The target was a dynein light chain from a flowering plant, and the binder was a nanobody, numbered here sequentially along its chain.

Target sequence: MEEKDRRLARRPPLRRTRSASAPAPAIDELHLAAIAAGLNIRPRSADMAPAMQEKAFRFARRIVDSAGDRRPSPTQIALALKKEFDSSYGLAWHCVVGKSFGSFLTHSPGGFVYFSLDGLSLLLFKTEVRPVAAK

Starting nanobody: QVQLQESGGGLVQPGGSLRLSCAASGFTFSDYAMRWYRQAPGEEREFVAFIFITDEVTNYADSVKGRFTISRDNGKNTLYLQMNSLKPEDTAVYFCVAVDEDGRESWGQGTQVTVSS

Backbone model:
């Protein structure tokens, strides 16, 4: 139930107090790069907190790997990712999965990640949804 | 600690139907992806069906598509396989498999399905 959330919970990046040292890279950014490499995922572009990107990478890898020899369809992967992010971070997330596509879009700040996994491109992003007034 | 118990197997005529169940205990069922495998005598285990932790993500072996339906009831900690239009080549021991977040598999003991006239 909360195991994924505990794994995704991250300490703030360490702050170096010694001015003579080169600036330390953010721990979350170094950790994210290592996670992506270990999952055989290629990050492409993001405007998203490292912990959220980690969740997207791990969840996508899990969808594909837990299926065994038969990868789920791009639509099934997209739906699962979208629903997981809606549940974890609130509405409204959208996901496009395919081998090749062009895209250009406007997204909520901090709500965009684009990455590749096993020959698929995955685009996951958030927008603000307003209820339409009932007549 | 993972415990999986299949049931619902039996003898059925070609064209018939069976519903297999897999009762799960000793773990948080809703956190596990689930699979069905089968093994005929003298053959290797063969993938049958998959369902993710959410029930909208499923996949099937080509040999069972359109005839078998995998489903899960997380409230009852139970995995199901509805098998319709059964054929003699579906005769096998059917195994329930739980797949954790790390990809580790836990296997049930199996239930026999026999399709014969």
């Amino acid at each position: 139930m909360e195991e994924k959330d505990r794994r995704l919970a991250r300490r703030p990046p360490l702050r170096r107090t010694r001015s003579a040292s080169a600036p330390a890279p953010a721990i979350d950014e170094l950790h994210l790069a290592a996670i992506a490499a270990g999952l055989n995922i290629r990050p492409r572009s993001a405007d998203m907190a490292p912990a959220m990107q980690e969740k997207a990478f791990r969840f996508a890898r899990r969808i594909v790997d837990s299926a065994g020899d038969r990868r789920p369809s791009p639509t099934q992967i997209a739906l699962a990712l979208k629903k997981e992010f809606d549940s974890s971070y609130g509405l409204a997330w959208h996901c496009v999965v395919g081998k090749s596509f062009g895209s250009f879009l406007t997204h909520s700040p901090g709500g965009f990640v684009y990455f590749s996994l096993d020959g698929l491109s995955l685009l996951l992003f958030k927008t603000e949804v307003r209820p339409v007034a009932a007549k | 600690q993972v415990q999986l118990q299949e049931s619902g197997g039996g003898l059925v005529q070609p064209g018939g139907s069976l519903r297999l169940s897999c009762a799960a205990s000793g773990f948080t069922f809703s956190d596990y992806a689930m699979r069905w495998y089968r093994q005929a005598p003298g053959e290797e285990r063969e993938f049958v069906a998959f369902i993710f932790i959410t029930d909208e993500v499923t996949n099937y072996a080509d040999s069972v598509k359109g005839r078998f339906t995998i489903s899960r009831d997380n409230g009852k900690n139970t995995l199901y396989l509805q098998m319709n239009s059964l054929k003699p080549e579906d005769t096998a021991v059917y195994f329930c498999v739980a797949v954790d977040e790390d990809g580790r598999e836990s296997w049930g003991q199996g239930t026999q399905v026999t399709v014969s006239s």

The site on the target comprised a helical stretch from Phe59 to Ala67, a loop from Gly68 to Pro72, and a second helical stretch bearing Gln76, Leu79, Ala80 and Lys83. All structures and binding outcomes below were computed, and none came from a measurement.

## Mutant 1: E101A

After E101A, predicted binding remained comparable to the starting design's. The binder's Glu101, in CDR3, had rested against the target's Arg62 and near its like-charged Glu3. Alanine kept the first contact and removed the charge, which apparently had cost little. The starting design remained the running best.

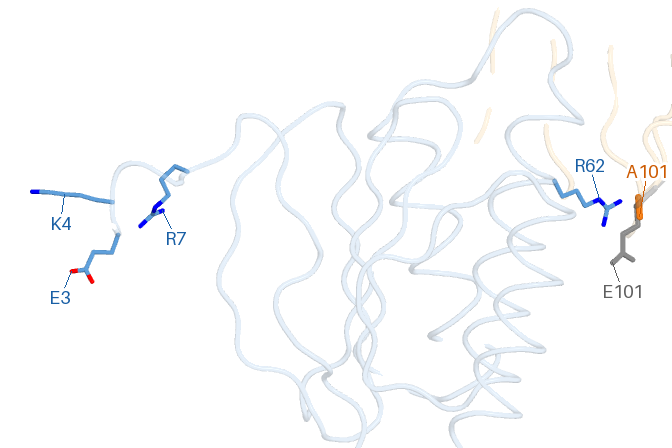
E101A near the target's Glu3 and Arg62, with the old side chain gray, the new one orange and target residues blue. In every panel, a dashed line is a polar contact in that particular model; the discussion ignores those that don't recur across predictions.

## Mutant 2: D31W and V99N

This mutant was predicted to bind far more loosely than the running best. The binder's Asp31 (CDR1) had made a backbone hydrogen bond to the target's Arg62, and its Val99 (CDR3) had touched the target's Ser66. No reliable complex emerged, so neither the bulky tryptophan nor the polar asparagine could be singled out. Both were dropped.

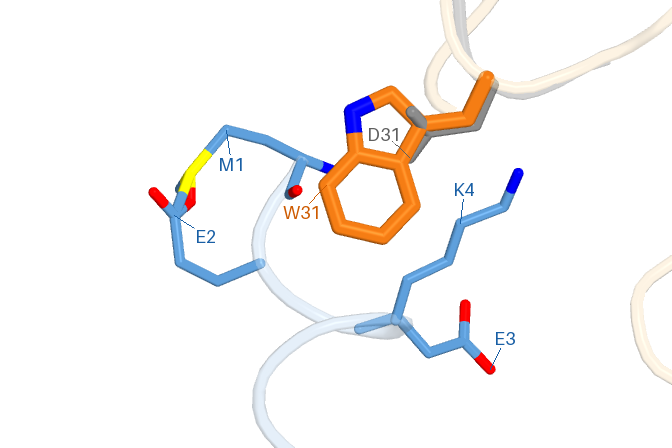
D31W laid onto the earlier pose, beside target residues Met1 to Lys4.

## Mutant 3: N59L

N59L was predicted to perform better than the running best. In CDR2, Asn59 had lain against the target's Arg70 and hydrogen-bonded to the backbone of Arg70 and Arg71. Leucine gave up those bonds but packed against both Arg70 and Pro72. The added nonpolar contact probably outweighed the losses, which included the salt bridge from the binder's Asp62 to the target's Arg70. This became the running best.

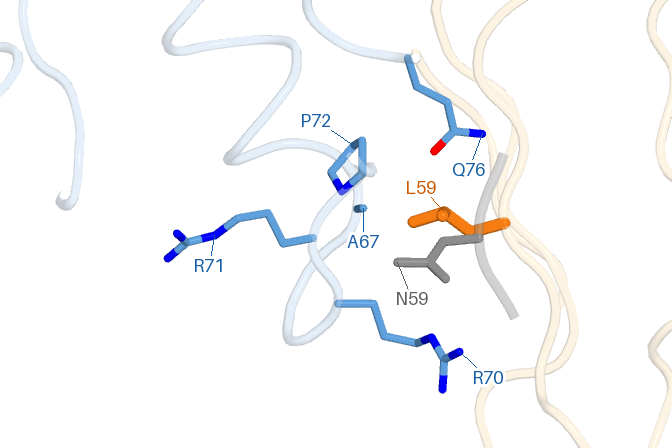
N59L beside the target's Arg70, Arg71 and Pro72.

## Mutant 4: D100P

With D100P, expected binding was on par with the running best's. Aspartate and proline alike only grazed the target's Arg62, suggesting that this CDR3 side chain contributed little. The replacement was not kept.

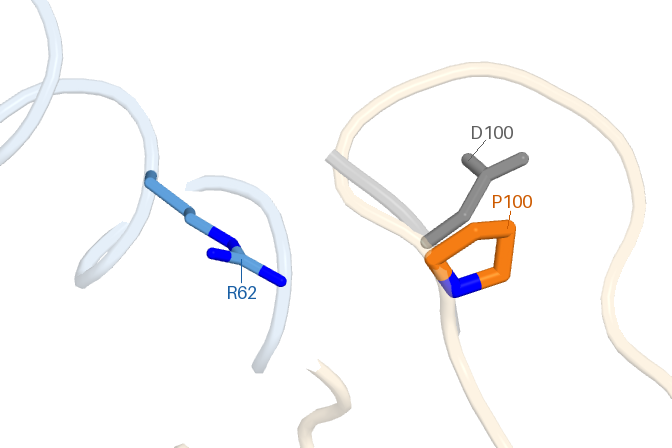
D100P near the target's Arg62.

## Mutant 5: Y32F

Y32F left modelled binding about the same. This CDR1 ring merely brushed the target's Arg62, with or without its hydroxyl, so the binder kept Tyr32.

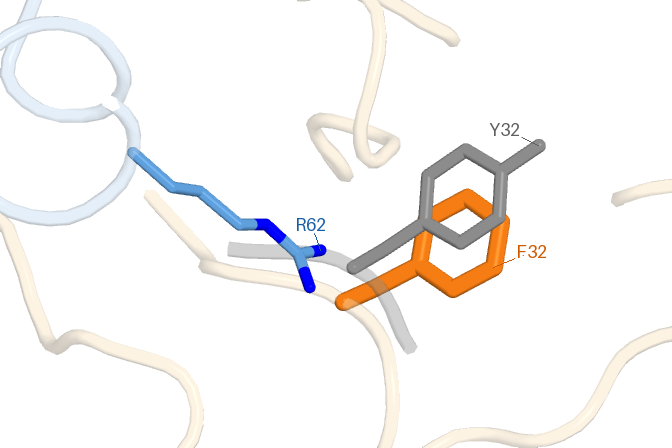
Y32F near the target's Arg62.

## Mutant 6: A33W and L59Y

The binding prediction for this pair was greatly weakened. The binder's Ala33 (CDR1) had sat just within reach of the target's Arg62 and Ser66, while its Leu59 had covered the target's Arg70 and Pro72. Either new ring might have crowded the interface, but the model found no dependable arrangement to examine. Both were discarded.

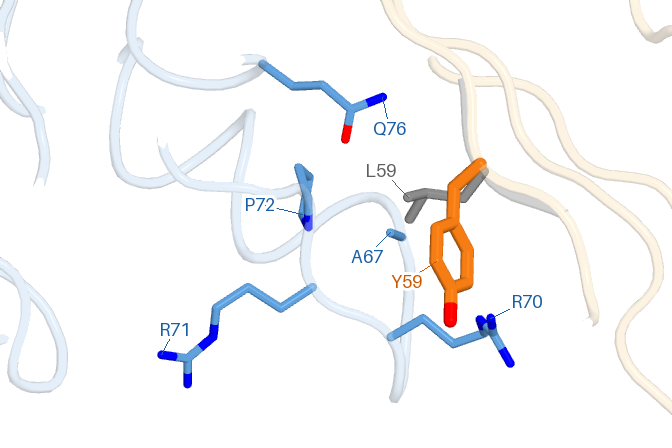
L59Y laid onto the earlier pose, near the target's Arg70 and Pro72.

## Mutant 7: T58Y and L59S

With these CDR2 replacements, the binder was predicted to hold the target more tightly. Tyr58 kept threonine's hydrogen bond to the target's Gln76, which ran through the binder's backbone. Ser59 gave up the target's Pro72 but stayed against Arg70 and hydrogen-bonded to its backbone.

Nearby, the binder's Phe50 reached the target's Pro72, its Phe47 reached the target's Asp69, and its Asp62 regained the salt bridge to Arg70. The smaller serine may have let the target loop settle closer, though neither replacement was tried alone. Both entered the running best.

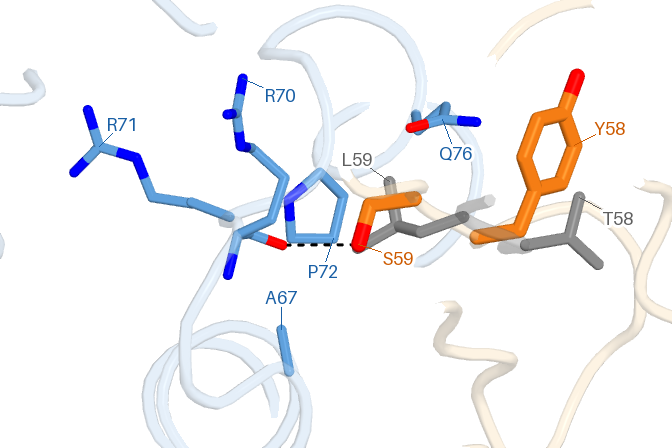
T58Y and L59S near the target's Arg70, Pro72 and Gln76.

## Mutant 8: F50M

F50M performed far worse than the running best in the prediction. Phe50, in CDR2, had spanned the target's Ser66, Ala67 and Pro72, whereas methionine reached only the first two. The binder's Val99 also lost the target's Ser66, although its Ile53 gained the target's Phe59. A flexible chain probably filled this space less well than a flat ring, and Phe50 stayed.

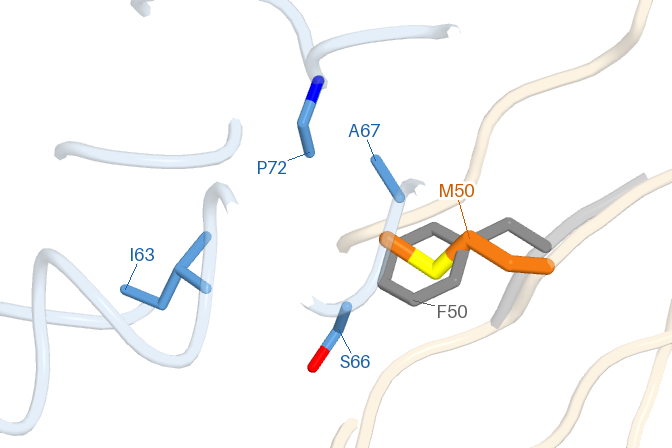
F50M against the target's Ser66, Ala67 and Pro72.

## Mutant 9: I53W

For I53W, expected binding was much weaker than the running best's. Ile53, in CDR2, had only skimmed the target's Phe59 and Arg62, while tryptophan pressed against both. The contacts did not explain the decline, and the replacement was dropped.

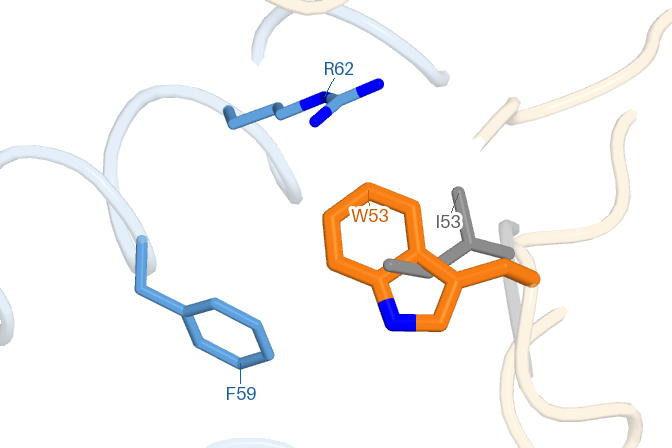
I53W beside the target's Phe59 and Arg62.

## Mutant 10: R35Y and F50K

Predicted binding deteriorated sharply after R35Y and F50K. The binder's Arg35 (CDR1) had hydrogen-bonded to the backbone of the target's Asp65 and Ser66, which tyrosine could hardly reproduce. Lysine replaced Phe50's ring with a charged chain at a largely nonpolar patch. Either could have explained the lack of a credible complex, and neither was kept.

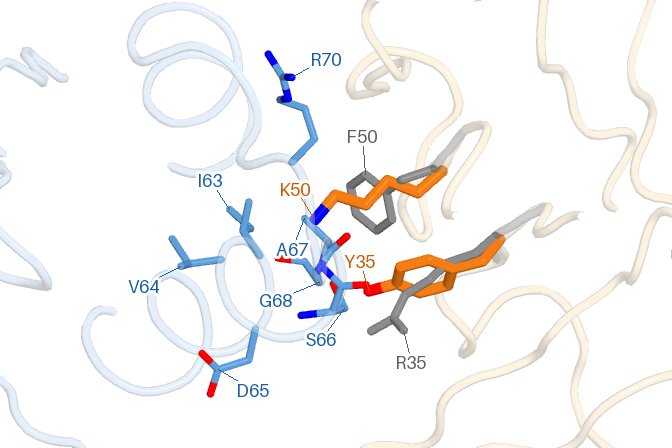
R35Y and F50K laid onto the earlier pose, near the target's Asp65, Ser66 and Ala67.

## Mutant 11: V99Q

The computed binding call for V99Q was much weaker than for the running best. The binder's Val99 had nestled against the target's Ser66, and with glutamine no trustworthy docking appeared. Together with the mutant containing V99N, this suggested that the spot suited a compact nonpolar side chain better than an amide. Valine stayed.

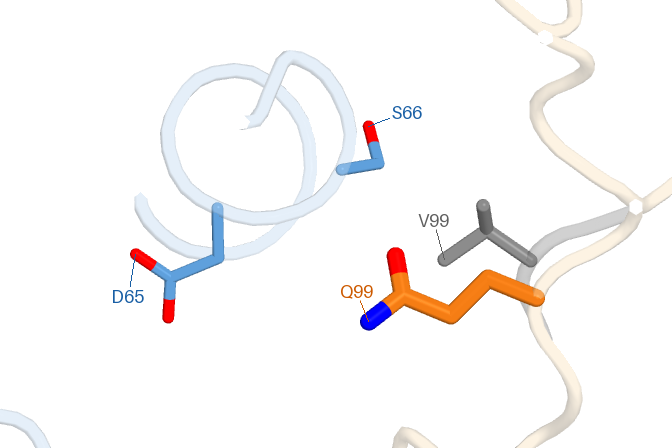
V99Q laid onto the earlier pose, near the target's Asp65 and Ser66.

## Mutant 12: V57L and S59Y

This CDR2 mutant was predicted to bind far more loosely. Leu57 kept valine's contact with the target's Gln76 but lost Pro72. Tyr59 touched the target's Ala67 and Arg70 without serine's hydrogen bond.

The binder's Ile53 gained the target's Arg62, but its Phe47, Phe50 and Glu56 lost the target's Asp69, Pro72 and Leu79, respectively. The added bulk may have pushed the surfaces apart, though the blame could not be divided. Both replacements were dropped.

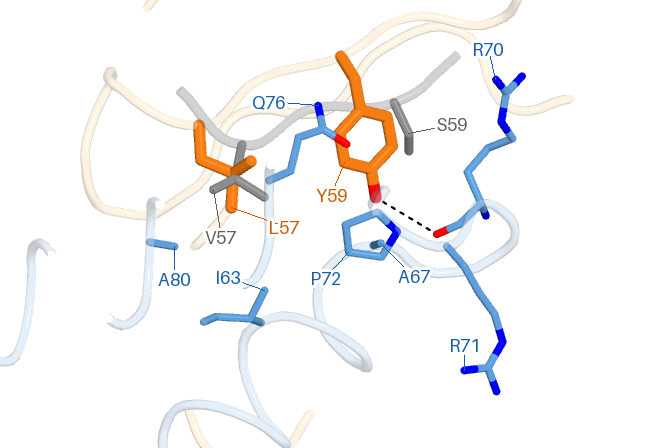
V57L and S59Y near the target's Ala67, Arg70, Pro72 and Gln76.

## Mutant 13: F52P

F52P was predicted to perform far worse than the running best. Phe52, in CDR2, had lain across the target's Phe59, Arg62 and Ile63, and the mutant gave no convincing complex. Proline probably could not cover that surface and may also have bent the backbone, so it was not kept.

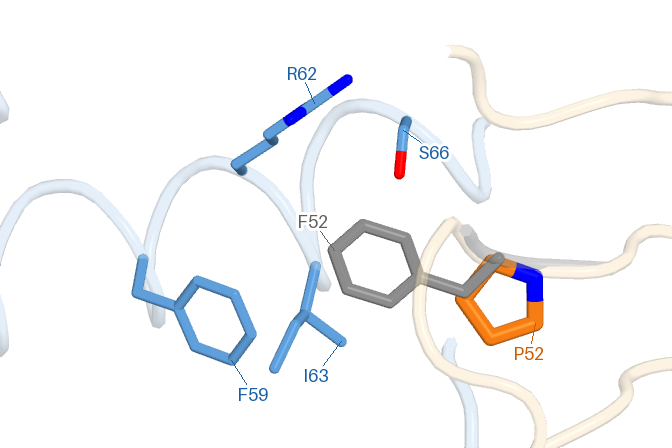
F52P laid onto the earlier pose, facing the target's Phe59, Arg62 and Ile63.

## Mutant 14: A33F and F52R

Expected binding for this pair fell far below the running best's, and its placement was unreliable. The binder's position 33 gained bulk beside the target's Arg62 and Ser66, while position 52 traded its ring for a positive charge near that same arginine. Crowding and repulsion were both plausible, and both replacements were discarded.

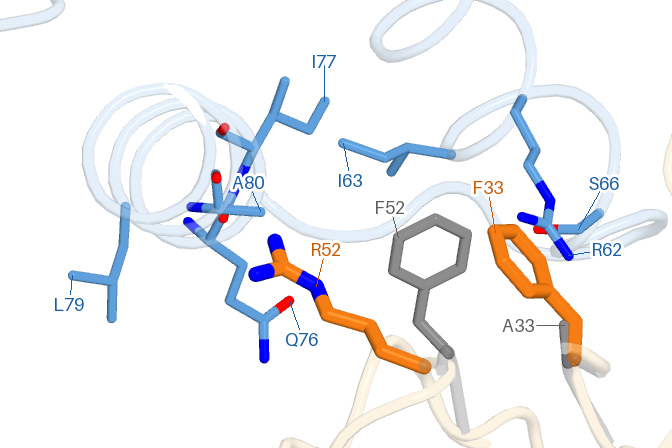
A33F and F52R laid onto the earlier pose, near the target's Arg62, Ile63 and Ser66.

## Mutant 15: T54I

After T54I, predicted binding improved. Thr54, in CDR2, had made no lasting contact, but isoleucine reached the target's Phe59, Ala80 and Lys83. It probably suited the nonpolar patch offered by the ring, the methyl group and the lysine's hydrocarbon stem.

The binder's Ile53 and Val57 also gained the target's Arg62 and Ala80, respectively, and its Glu56 formed a backbone hydrogen bond to the target's Gln76. This became the running best.

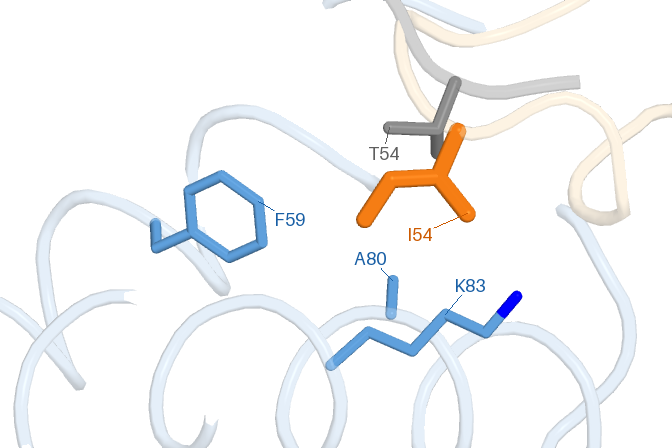
T54I among the target's Phe59, Ala80 and Lys83.

## Mutant 16: Y32F

On the updated running best, Y32F again left predicted binding essentially unchanged. Both rings made only glancing contact with the target's Arg62, so the hydroxyl still seemed unimportant. Tyr32 was retained.

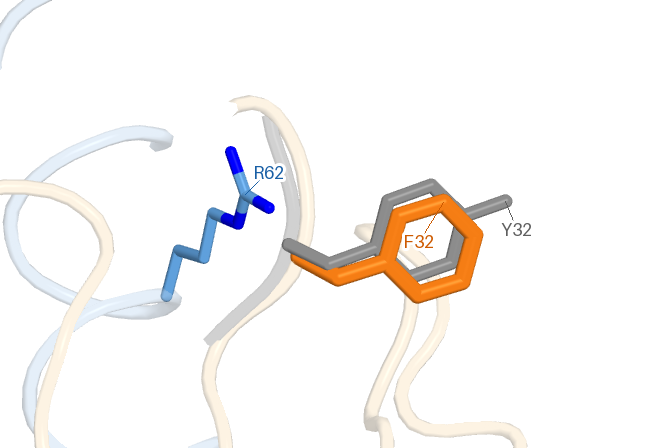
Y32F beside the target's Arg62.

## Mutant 17: F50Y and F52I

This pair was predicted to bind far more loosely, with no well-defined complex. The binder's Phe50 had covered the target's Ser66, Ala67 and Pro72, and its Phe52 the target's Phe59, Arg62, Ile63 and Ser66. An added hydroxyl might not have fitted the first space, or isoleucine might have underfilled the second. Neither was kept.

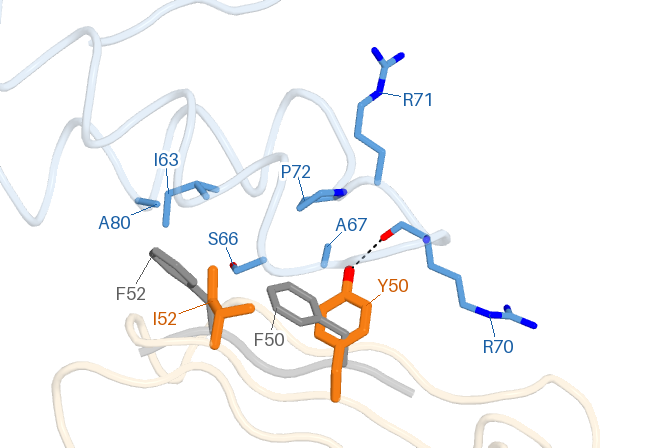
F50Y and F52I laid onto the earlier pose, near the target's Ile63, Ser66, Ala67 and Pro72.

## The overall best

Mutant 15 was the best design, carrying T54I, T58Y and N59S, the last by way of leucine. It was predicted to bind far better than the start, with a confidently modelled interface.

Final nanobody: QVQLQESGGGLVQPGGSLRLSCAASGFTFSDYAMRWYRQAPGEEREFVAFIFIIDEVYSYADSVKGRFTISRDNGKNTLYLQMNSLKPEDTAVYFCVAVDEDGRESWGQGTQVTVSS

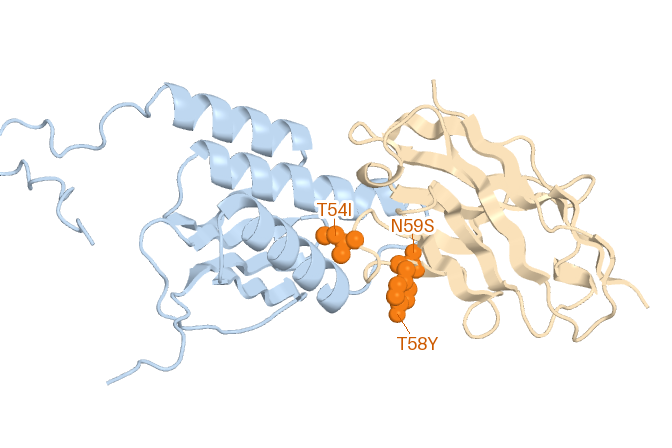
The final complex, with the target pale blue, the binder pale orange and side chains that differ from the start as orange spheres.

## What this target wanted

The predictions favored an interface carried by CDR2: phenylalanines at binder positions 50 and 52 against the target's first helix, nonpolar Ile54 reaching between the two helical stretches, and compact Val57 against the target's Pro72, Gln76 and Ala80. At binder position 59, leucine beat asparagine, and serine paired with Tyr58 did better still.

Around that core, the best model had the binder's Val99 against the target's Ser66 and its Arg35 hydrogen-bonded to that serine's backbone. Salt bridges joined the binder's Asp62 and Glu56 to the target's Arg70 and Lys83, respectively. The replacements tried at binder positions 32, 100 and 101 made little difference.

The predictions disfavored replacing either central phenylalanine, putting tryptophan at binder position 53, or putting an amide at 99. Large rings at 33 or 59 also looked risky, although they were only tried alongside other replacements.